# Tuning a minibinder against the ATP synthase epsilon chain

The target is the epsilon chain of cyanobacterial ATP synthase, a subunit of the enzyme's central stalk. Its site combines a largely nonpolar patch of strands and loops with an arginine-rich helical surface.

Target sequence: MGLSLKVISPDRTVVDAETDEVILPSTTGQLGILTDHAPLMSALETGVLRYRQNNAWQTVALMGGFVEVEANEAIVLVTQAELGSEIDPTKARVELEAAEKHLATVKLEDRQEMIRAKQNVRRARARVQATTAV

Starting minibinder, 94 residues: GIIENVRLEGVELPFLVIEEEELYKLDKDGKPVDLDDEEFDKFKEAIKKADGILFILDLSKKNSIEEARAFFRQVVRFEKKYPDKLVAILKVKN

The two are predicted to dock like this:
């Protein structure tokens, strides 16, 4: 008996799996969910969700979301999600370098672009991280 | 939806605040119904005055998965329509 994990974006279910452990990028740090975890609702940061299936870790890059855990079901709702296995690692690293370079060029007085550039770096970093093994 | 100064990443900017109940309605069976194009477009003038959009998700009420999906669907709809605006989600608990 294990934990049912669903990762749901607005237009599709990205993950629908049985697992024995889920690690989530919570706003307070990494949050681990095991079978028979107490009920929980938590915000998620941009980062990497990890879950174990058949003794192998799977990764999902996700953007801002929410998790609800109850009765051995973990339901994760996100604005964007990508399976780590579907991300091209070379392309993701190039995109991270470009995002970091762009951030370095943003003028401090350009407040809106500063925030956008920082968010883009976080997204790009999560995508690179999702391409690597735990 | 009102415009308020919101602190994000250490920066204070004007954001249009949109409450969850402004993003979808429930039909007679309790199922969420997305904003039609006219309802969605009513935010256009307020968004022009703001640097970003802040969506409020109320954790004090129990939402079905369908309601949560509708919320995030509308968030992405605004992101796609207004790609030059910052987007943030604030979760509140009473």
């Amino acid at each position: 008996m294990g934990l049912s994990l669903k990762v749901i974006s607005p237009d599709r279910t990205v993950v629908d799996a049985e697992t024995d452990e889920v690690i989530l990028p919570s706003t307070t740090g990494q949050l681990g969910i095991l079978t028979d975890h107490a009920p929980l609702m938590s915000a998620l940061e941009t980062g990497v969700l990890r879950y174990r299936q058949n003794n192998a870790w799977q990764t999902v890059a996700l953007m801002g979301g929410f998790v609800e855990v109850e009765a051995n079901e973990a339901i994760v709702l996100v604005t964007q999600a990508e399976l780590g296995s579907e991300i091209d690692p070379t392309k993701a690293r190039v995109e991270l370098e470009a995002a970091e370079k762009h951030l370095a060029t943003v003028k401090l007085e350009d407040r809106q672009e500063m925030i956008r550039a920082k968010q883009n770096v976080r997204r790009a970093r999560a995508r690179v991280q999702a391409t690597t093994a735990v | 939806g009102i415009i308020e100064n919101v602190r994000l990443e250490g920066v204070e900017l004007p954001f249009l605040v949109i409450e969850e109940e402004e993003l979808y309605k429930l039909d007679k069976d309790g199922k969420p119904v997305d904003l039609d194009d006219e309802e969605f477009d009513k935010f256009k003038e307020a968004i022009k005055k703001a640097d970003g959009i802040l969506f409020i998700l109320d954790l004090s009420k129990k939402n079905s998965i369908e309601e949560a999906r509708a919320f995030f669907r509308q968030v992405v709809r605004f992101e796609k329509k207004y790609p030059d605006k910052l987007v943030a989600i604030l979760k509140v608990k009473n």

Every structure and binding effect here is computed, not measured. Each round makes substitutions in the baseline, the best binder so far.

## Round 1: K91F

Q: Is K91F predicted to harm or help the complex?

A: Help. Lys91, in the binder's sixth strand, meets only the target's Ala43, whereas phenylalanine also reaches Gly65 and Phe66. A ring probably suits this nonpolar surface better than a charge does. K91F joins the baseline.

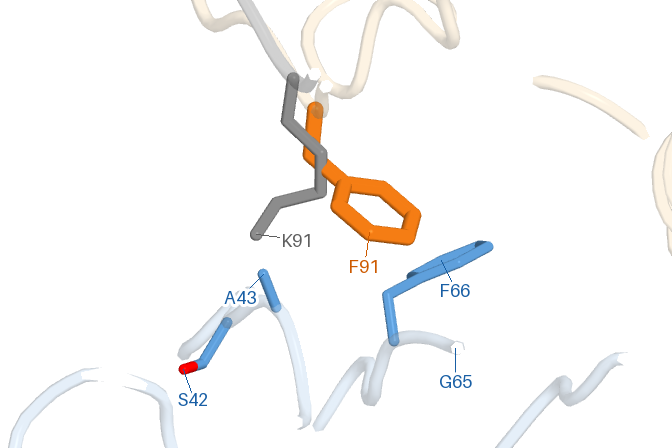
K91F, with the old side chain gray, the new one orange, and target Ser42, Ala43, Gly65 and Phe66 blue. In every panel, a dashed line is a polar contact in that particular model; the discussion ignores those that don't recur across predictions.

## Round 2: A68I

Q: Is predicted binding diminished in the A68I variant?

A: No, it is undiminished, though no stronger. In the binder's second helix, isoleucine adds the target's Phe66 to alanine's contact with Leu77. Binder Leu57 meanwhile loses Phe66, perhaps cancelling the gain. The baseline stands.

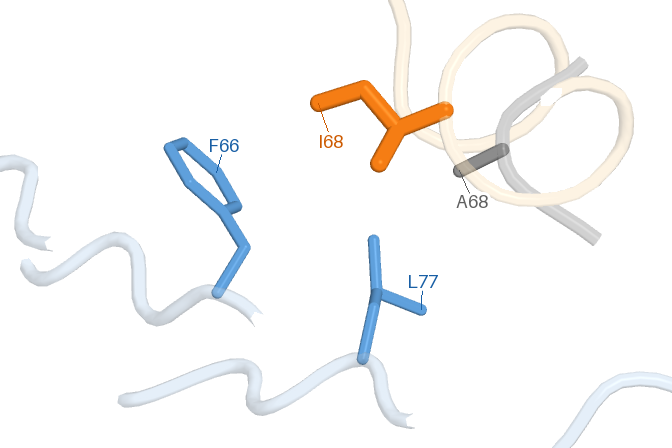
A68I beside target Phe66 and Leu77.

## Round 3: E9I and R73Y

Q: True or false: E9I with R73Y would boost predicted affinity.

A: False; it goes down. Binder loop residue Glu9 rests against the target's Ile115 and forms a salt bridge with Arg122, while isoleucine only grazes Ile115 and Lys118. Tyr73, in the second helix, keeps arginine's contact with target Pro10. Either substitution could be responsible, and neither is kept.

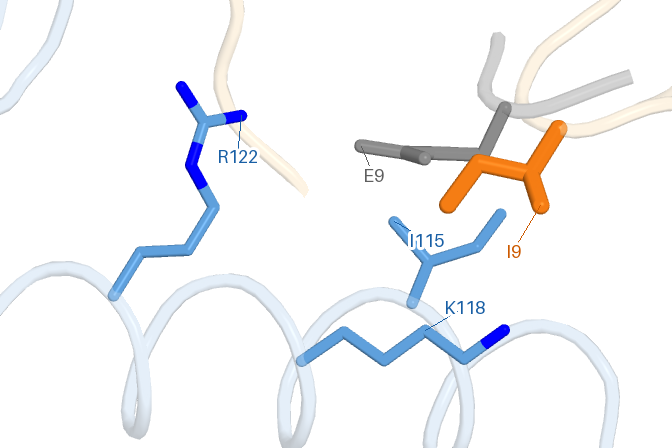
E9I beside target Ile115, Lys118 and Arg122.

## Round 4: R69K

Q: In the model, is R69K harmful or helpful?

A: Neither; roughly neutral. In the second helix, binder Arg69 touches the target's Ile8 and Arg12 and hydrogen-bonds to Thr13 and the Ser9 backbone. Lysine retains only Ile8, so those bonds seem dispensable. The baseline stands.

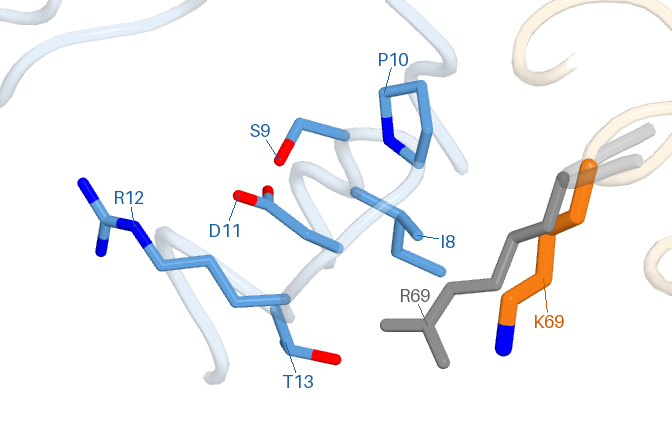
R69K beside target Ile8, Ser9, Arg12 and Thr13.

## Round 5: A68M and F91L

Q: Do A68M and F91L together diminish predicted binding?

A: No, it holds steady. Binder Met68 adds the target's Phe66 alongside Leu77, while Leu91 keeps Ala43 and Phe66 but loses Gly65. Position 91 may simply need a sizeable nonpolar group, though the substitutions could offset each other. Neither is kept.

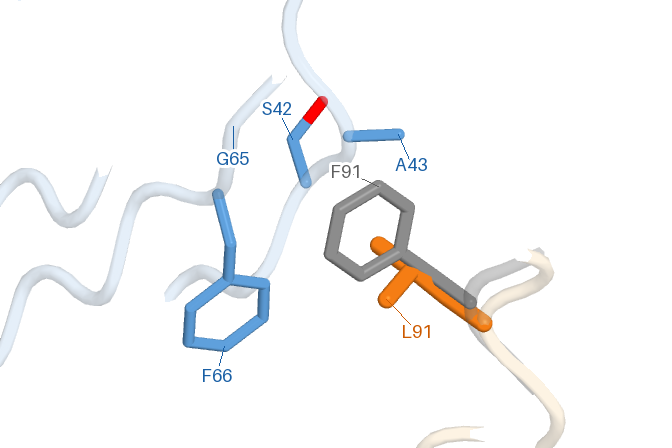
F91L beside target Ala43, Gly65 and Phe66.

## Round 6: L86A

Q: True or false: L86A would raise computed affinity.

A: False; it stays level. Binder Leu86, in the sixth strand, lies against the target's Gln112, Ile115 and Arg116; alanine reaches only Ile115. New contacts from binder Glu9 to target Lys118 and from binder Val11 to target Ile115 may compensate. Leucine stays.

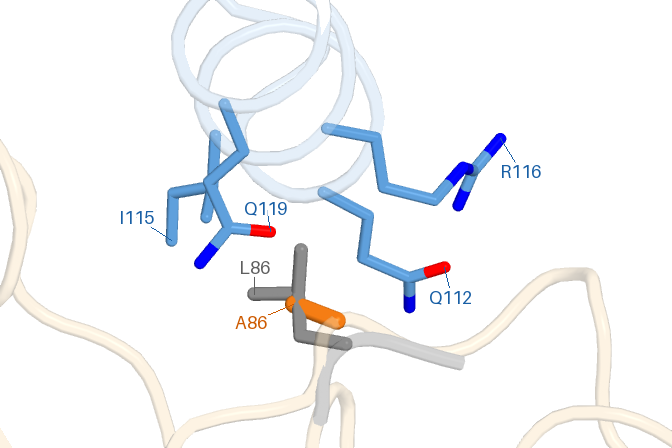
L86A beside target Gln112, Ile115 and Arg116.

## Round 7: E9D and V76N

Q: Are E9D and V76N together expected to harm or help?

A: Help, greatly. The shorter binder Asp9 gives up the target's Ile115 and the Arg122 salt bridge, merely brushing Lys118 and Arg122. In the second helix, Asn76 replaces valine's nonpolar contact with target Thr79 by a hydrogen bond to its backbone. Binder Lys62 also gains salt bridges to target Glu68 and Glu70.

Satisfying a backbone polar group is a plausible benefit, but neither substitution is tested alone. Both join the baseline.

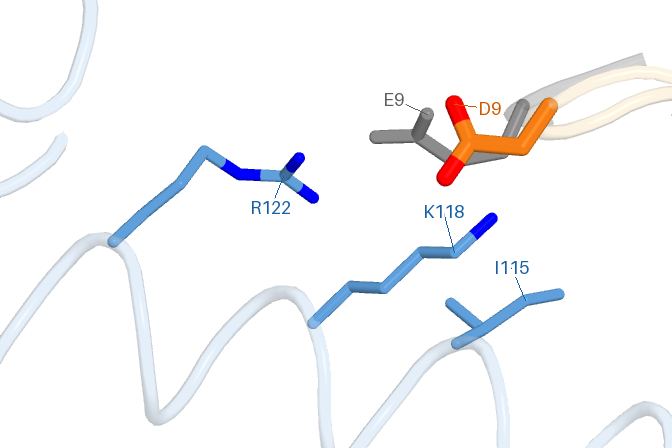
E9D beside target Ile115, Lys118 and Arg122.

## Round 8: L13K

Q: Is modelled binding diminished in the L13K variant?

A: Yes, severely. Leu13, in the binder's second strand, only skims the target's Gln112 and Ile115. Lysine sits against target Arg111, and binder Lys62 loses its salt bridges. Like charges may repel, or leucine may be needed to support the binder's fold. Leucine stays.

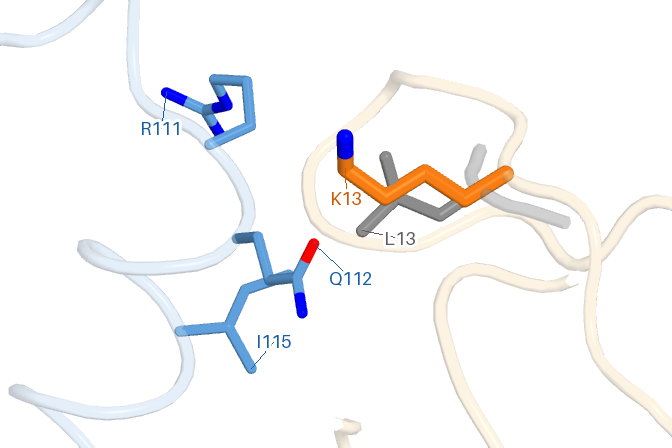
L13K beside target Arg111, Gln112 and Ile115.

## Round 9: F72L and V87A

Q: True or false: F72L with V87A would boost predicted affinity.

A: False; it falls sharply. Phe72, in the binder's second helix, spans the target's Pro10, Gly65, Phe66, Leu77, Val78 and Thr79. Leucine lets go of Gly65, Phe66 and Thr79, and binder Lys62 loses its salt bridges. Position 87, in the sixth strand, hardly reaches target Gln119 before or after. The blame cannot be divided, and the pair is dropped.

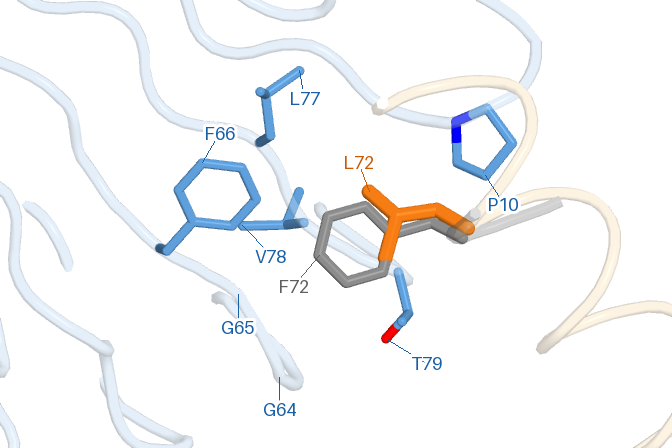
F72L beside target Pro10, Gly65, Phe66, Leu77, Val78 and Thr79.

## Round 10: I65L

Q: Is I65L predicted to be harmful or helpful?

A: Very harmful. In the binder's second helix, Ile65 meets the target's Ile8 and Ile75; leucine trades Ile75 for Leu77. Binder Arg69 and Phe72 both lose target Pro10, and Arg69 loses its bond to the Ser9 backbone. The different branching probably shifts how the helix sits. Isoleucine stays.

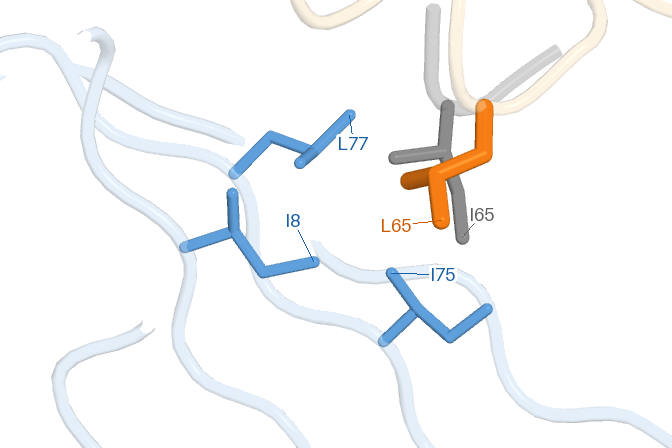
I65L beside target Ile8, Ile75 and Leu77.

## Round 11: R69M and F72L

Q: Do R69M and F72L together diminish predicted binding?

A: No, it is about the same. Binder Met69 cannot make arginine's hydrogen bond to the target's Ser9, but lies along Ile8, Ser9, Pro10 and Leu77. Binder Leu72 loses target Gly65 and Phe66 but retains Thr79. Methionine may make up for the missing ring, or V87A may have driven the drop in round 9. The baseline stands.

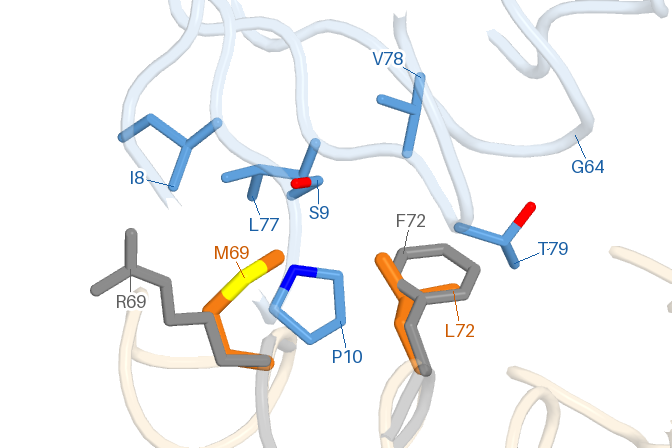
F72L and R69M beside target Ile8, Ser9, Pro10, Leu77 and Thr79.

## Round 12: A68S and R69K

Q: True or false: A68S with R69K would raise computed affinity.

A: True, it goes up. Binder Ser68 touches the target's Phe66 and Leu77, as alanine does. Binder Lys69 keeps target Ile8 and Pro10 without the Ser9 bond, and binder Lys62 loses its salt bridges. These contacts do not explain the gain. R69K was neutral on an earlier baseline, which does not establish serine as the cause. Both are carried forward.

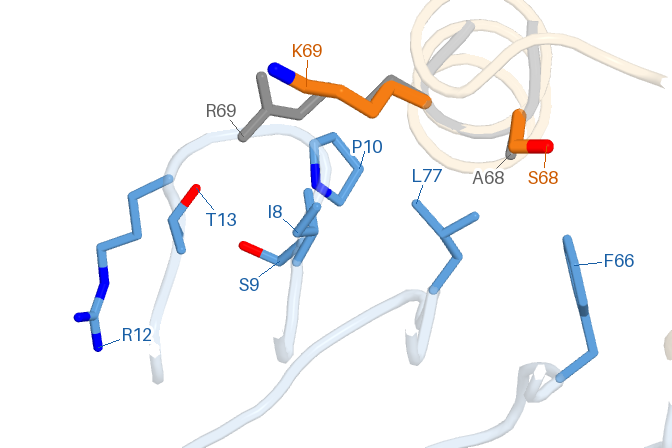
R69K and A68S beside target Ile8, Ser9, Pro10, Phe66 and Leu77.

## Round 13: V11E

Q: In the model, does V11E harm or help?

A: Neither. Val11, in the binder's second strand, rests against the target's Arg111; glutamate adds a salt bridge to it and touches Ile115. The cost of stripping water from the charges may cancel their attraction. Valine stays.

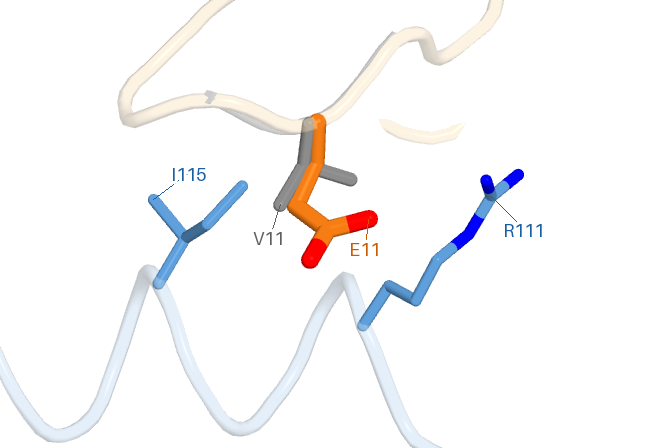
V11E beside target Arg111 and Ile115.

## Round 14: V11E and D84N

Q: Is predicted binding diminished by V11E with D84N?

A: No, it is essentially unchanged. Binder Glu11 again pairs with the target's Arg111. Loop position 84 bonds to target Gln112 through its backbone, which asparagine supplies as readily as aspartate. Neither substitution is kept.

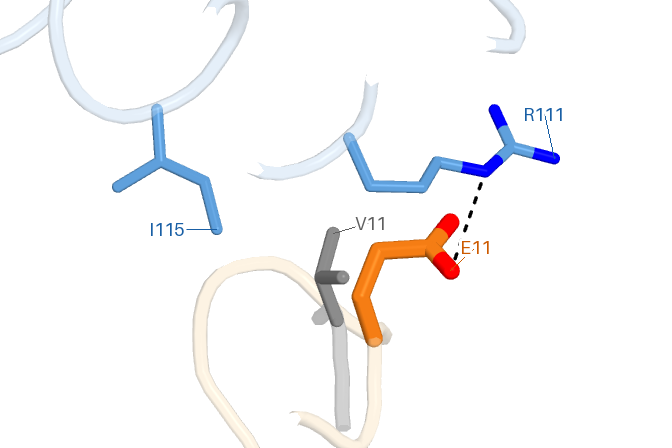
V11E beside target Arg111 and Ile115.

## Round 15: K42G

Q: True or false: K42G would boost predicted affinity.

A: False; it goes down. Position 42, in the binder's first helix, has no lasting contact with the target in either form. Glycine's flexibility tends to destabilize helices, so the effect may come through the fold. Lysine stays.

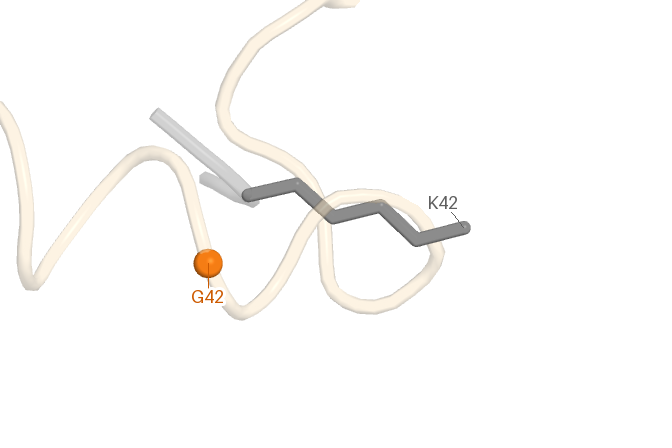
K42G, with the old binder laid onto the new pose and no target residue close enough to draw.

## Round 16: R7E and V11E

Q: Are R7E and V11E together expected to harm or help?

A: Neither; roughly neutral. Position 7, in the binder's first strand, does not consistently engage the target with either charge. Binder Glu11 pairs with target Arg111 and touches Ile115, again without evident benefit. The baseline stands.

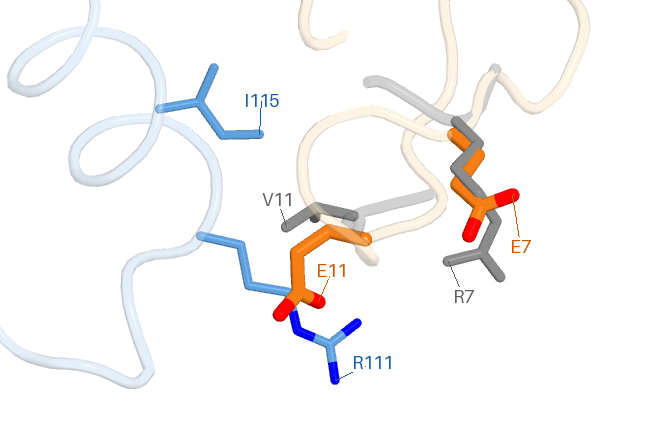
V11E and R7E, with target Arg111 and Ile115.

## What the predictions favor

The best design comes from round 12 and carries E9D, A68S, R69K, V76N and K91F. It is predicted to bind far better than the start, with a confidently modelled interface.

Final sequence: GIIENVRLDGVELPFLVIEEEELYKLDKDGKPVDLDDEEFDKFKEAIKKADGILFILDLSKKNSIEESKAFFRQVNRFEKKYPDKLVAILFVKN

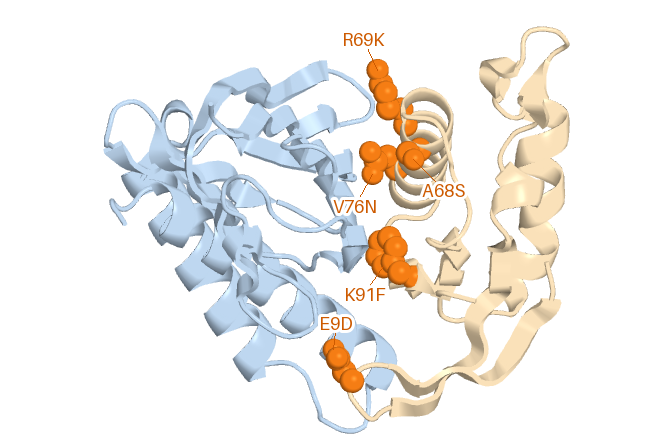
The final complex, with the target pale blue, the binder pale orange, and side chains that differ from the start as orange spheres.

The predictions favor nonpolar cover for the target's strands and adjoining loops: binder Phe91 over Ala43, Gly65 and Phe66, binder Ile65 against Ile8, and binder Phe72 between Pro10 and Phe66. Leucine is tolerated at 91 or 72 only in particular pairings among those tried. Binder Asn76, which bonds to the target's Thr79 backbone, is favored together with Asp9, and Ser68 together with Lys69. Extra bulk at 68 brings no evident gain.

The target's helical surface seems less demanding. Binder Leu8, Val11 and Leu86 cover it, and the backbones of Asp51, Pro83 and Asp84 supply hydrogen bonds. Shrinking Leu86 or adding a salt bridge to target Arg111 changes little in the model.

The predictions argue against lysine at binder position 13, leucine at 65 and glycine at 42, and against pairing F72L with V87A or E9I with R73Y.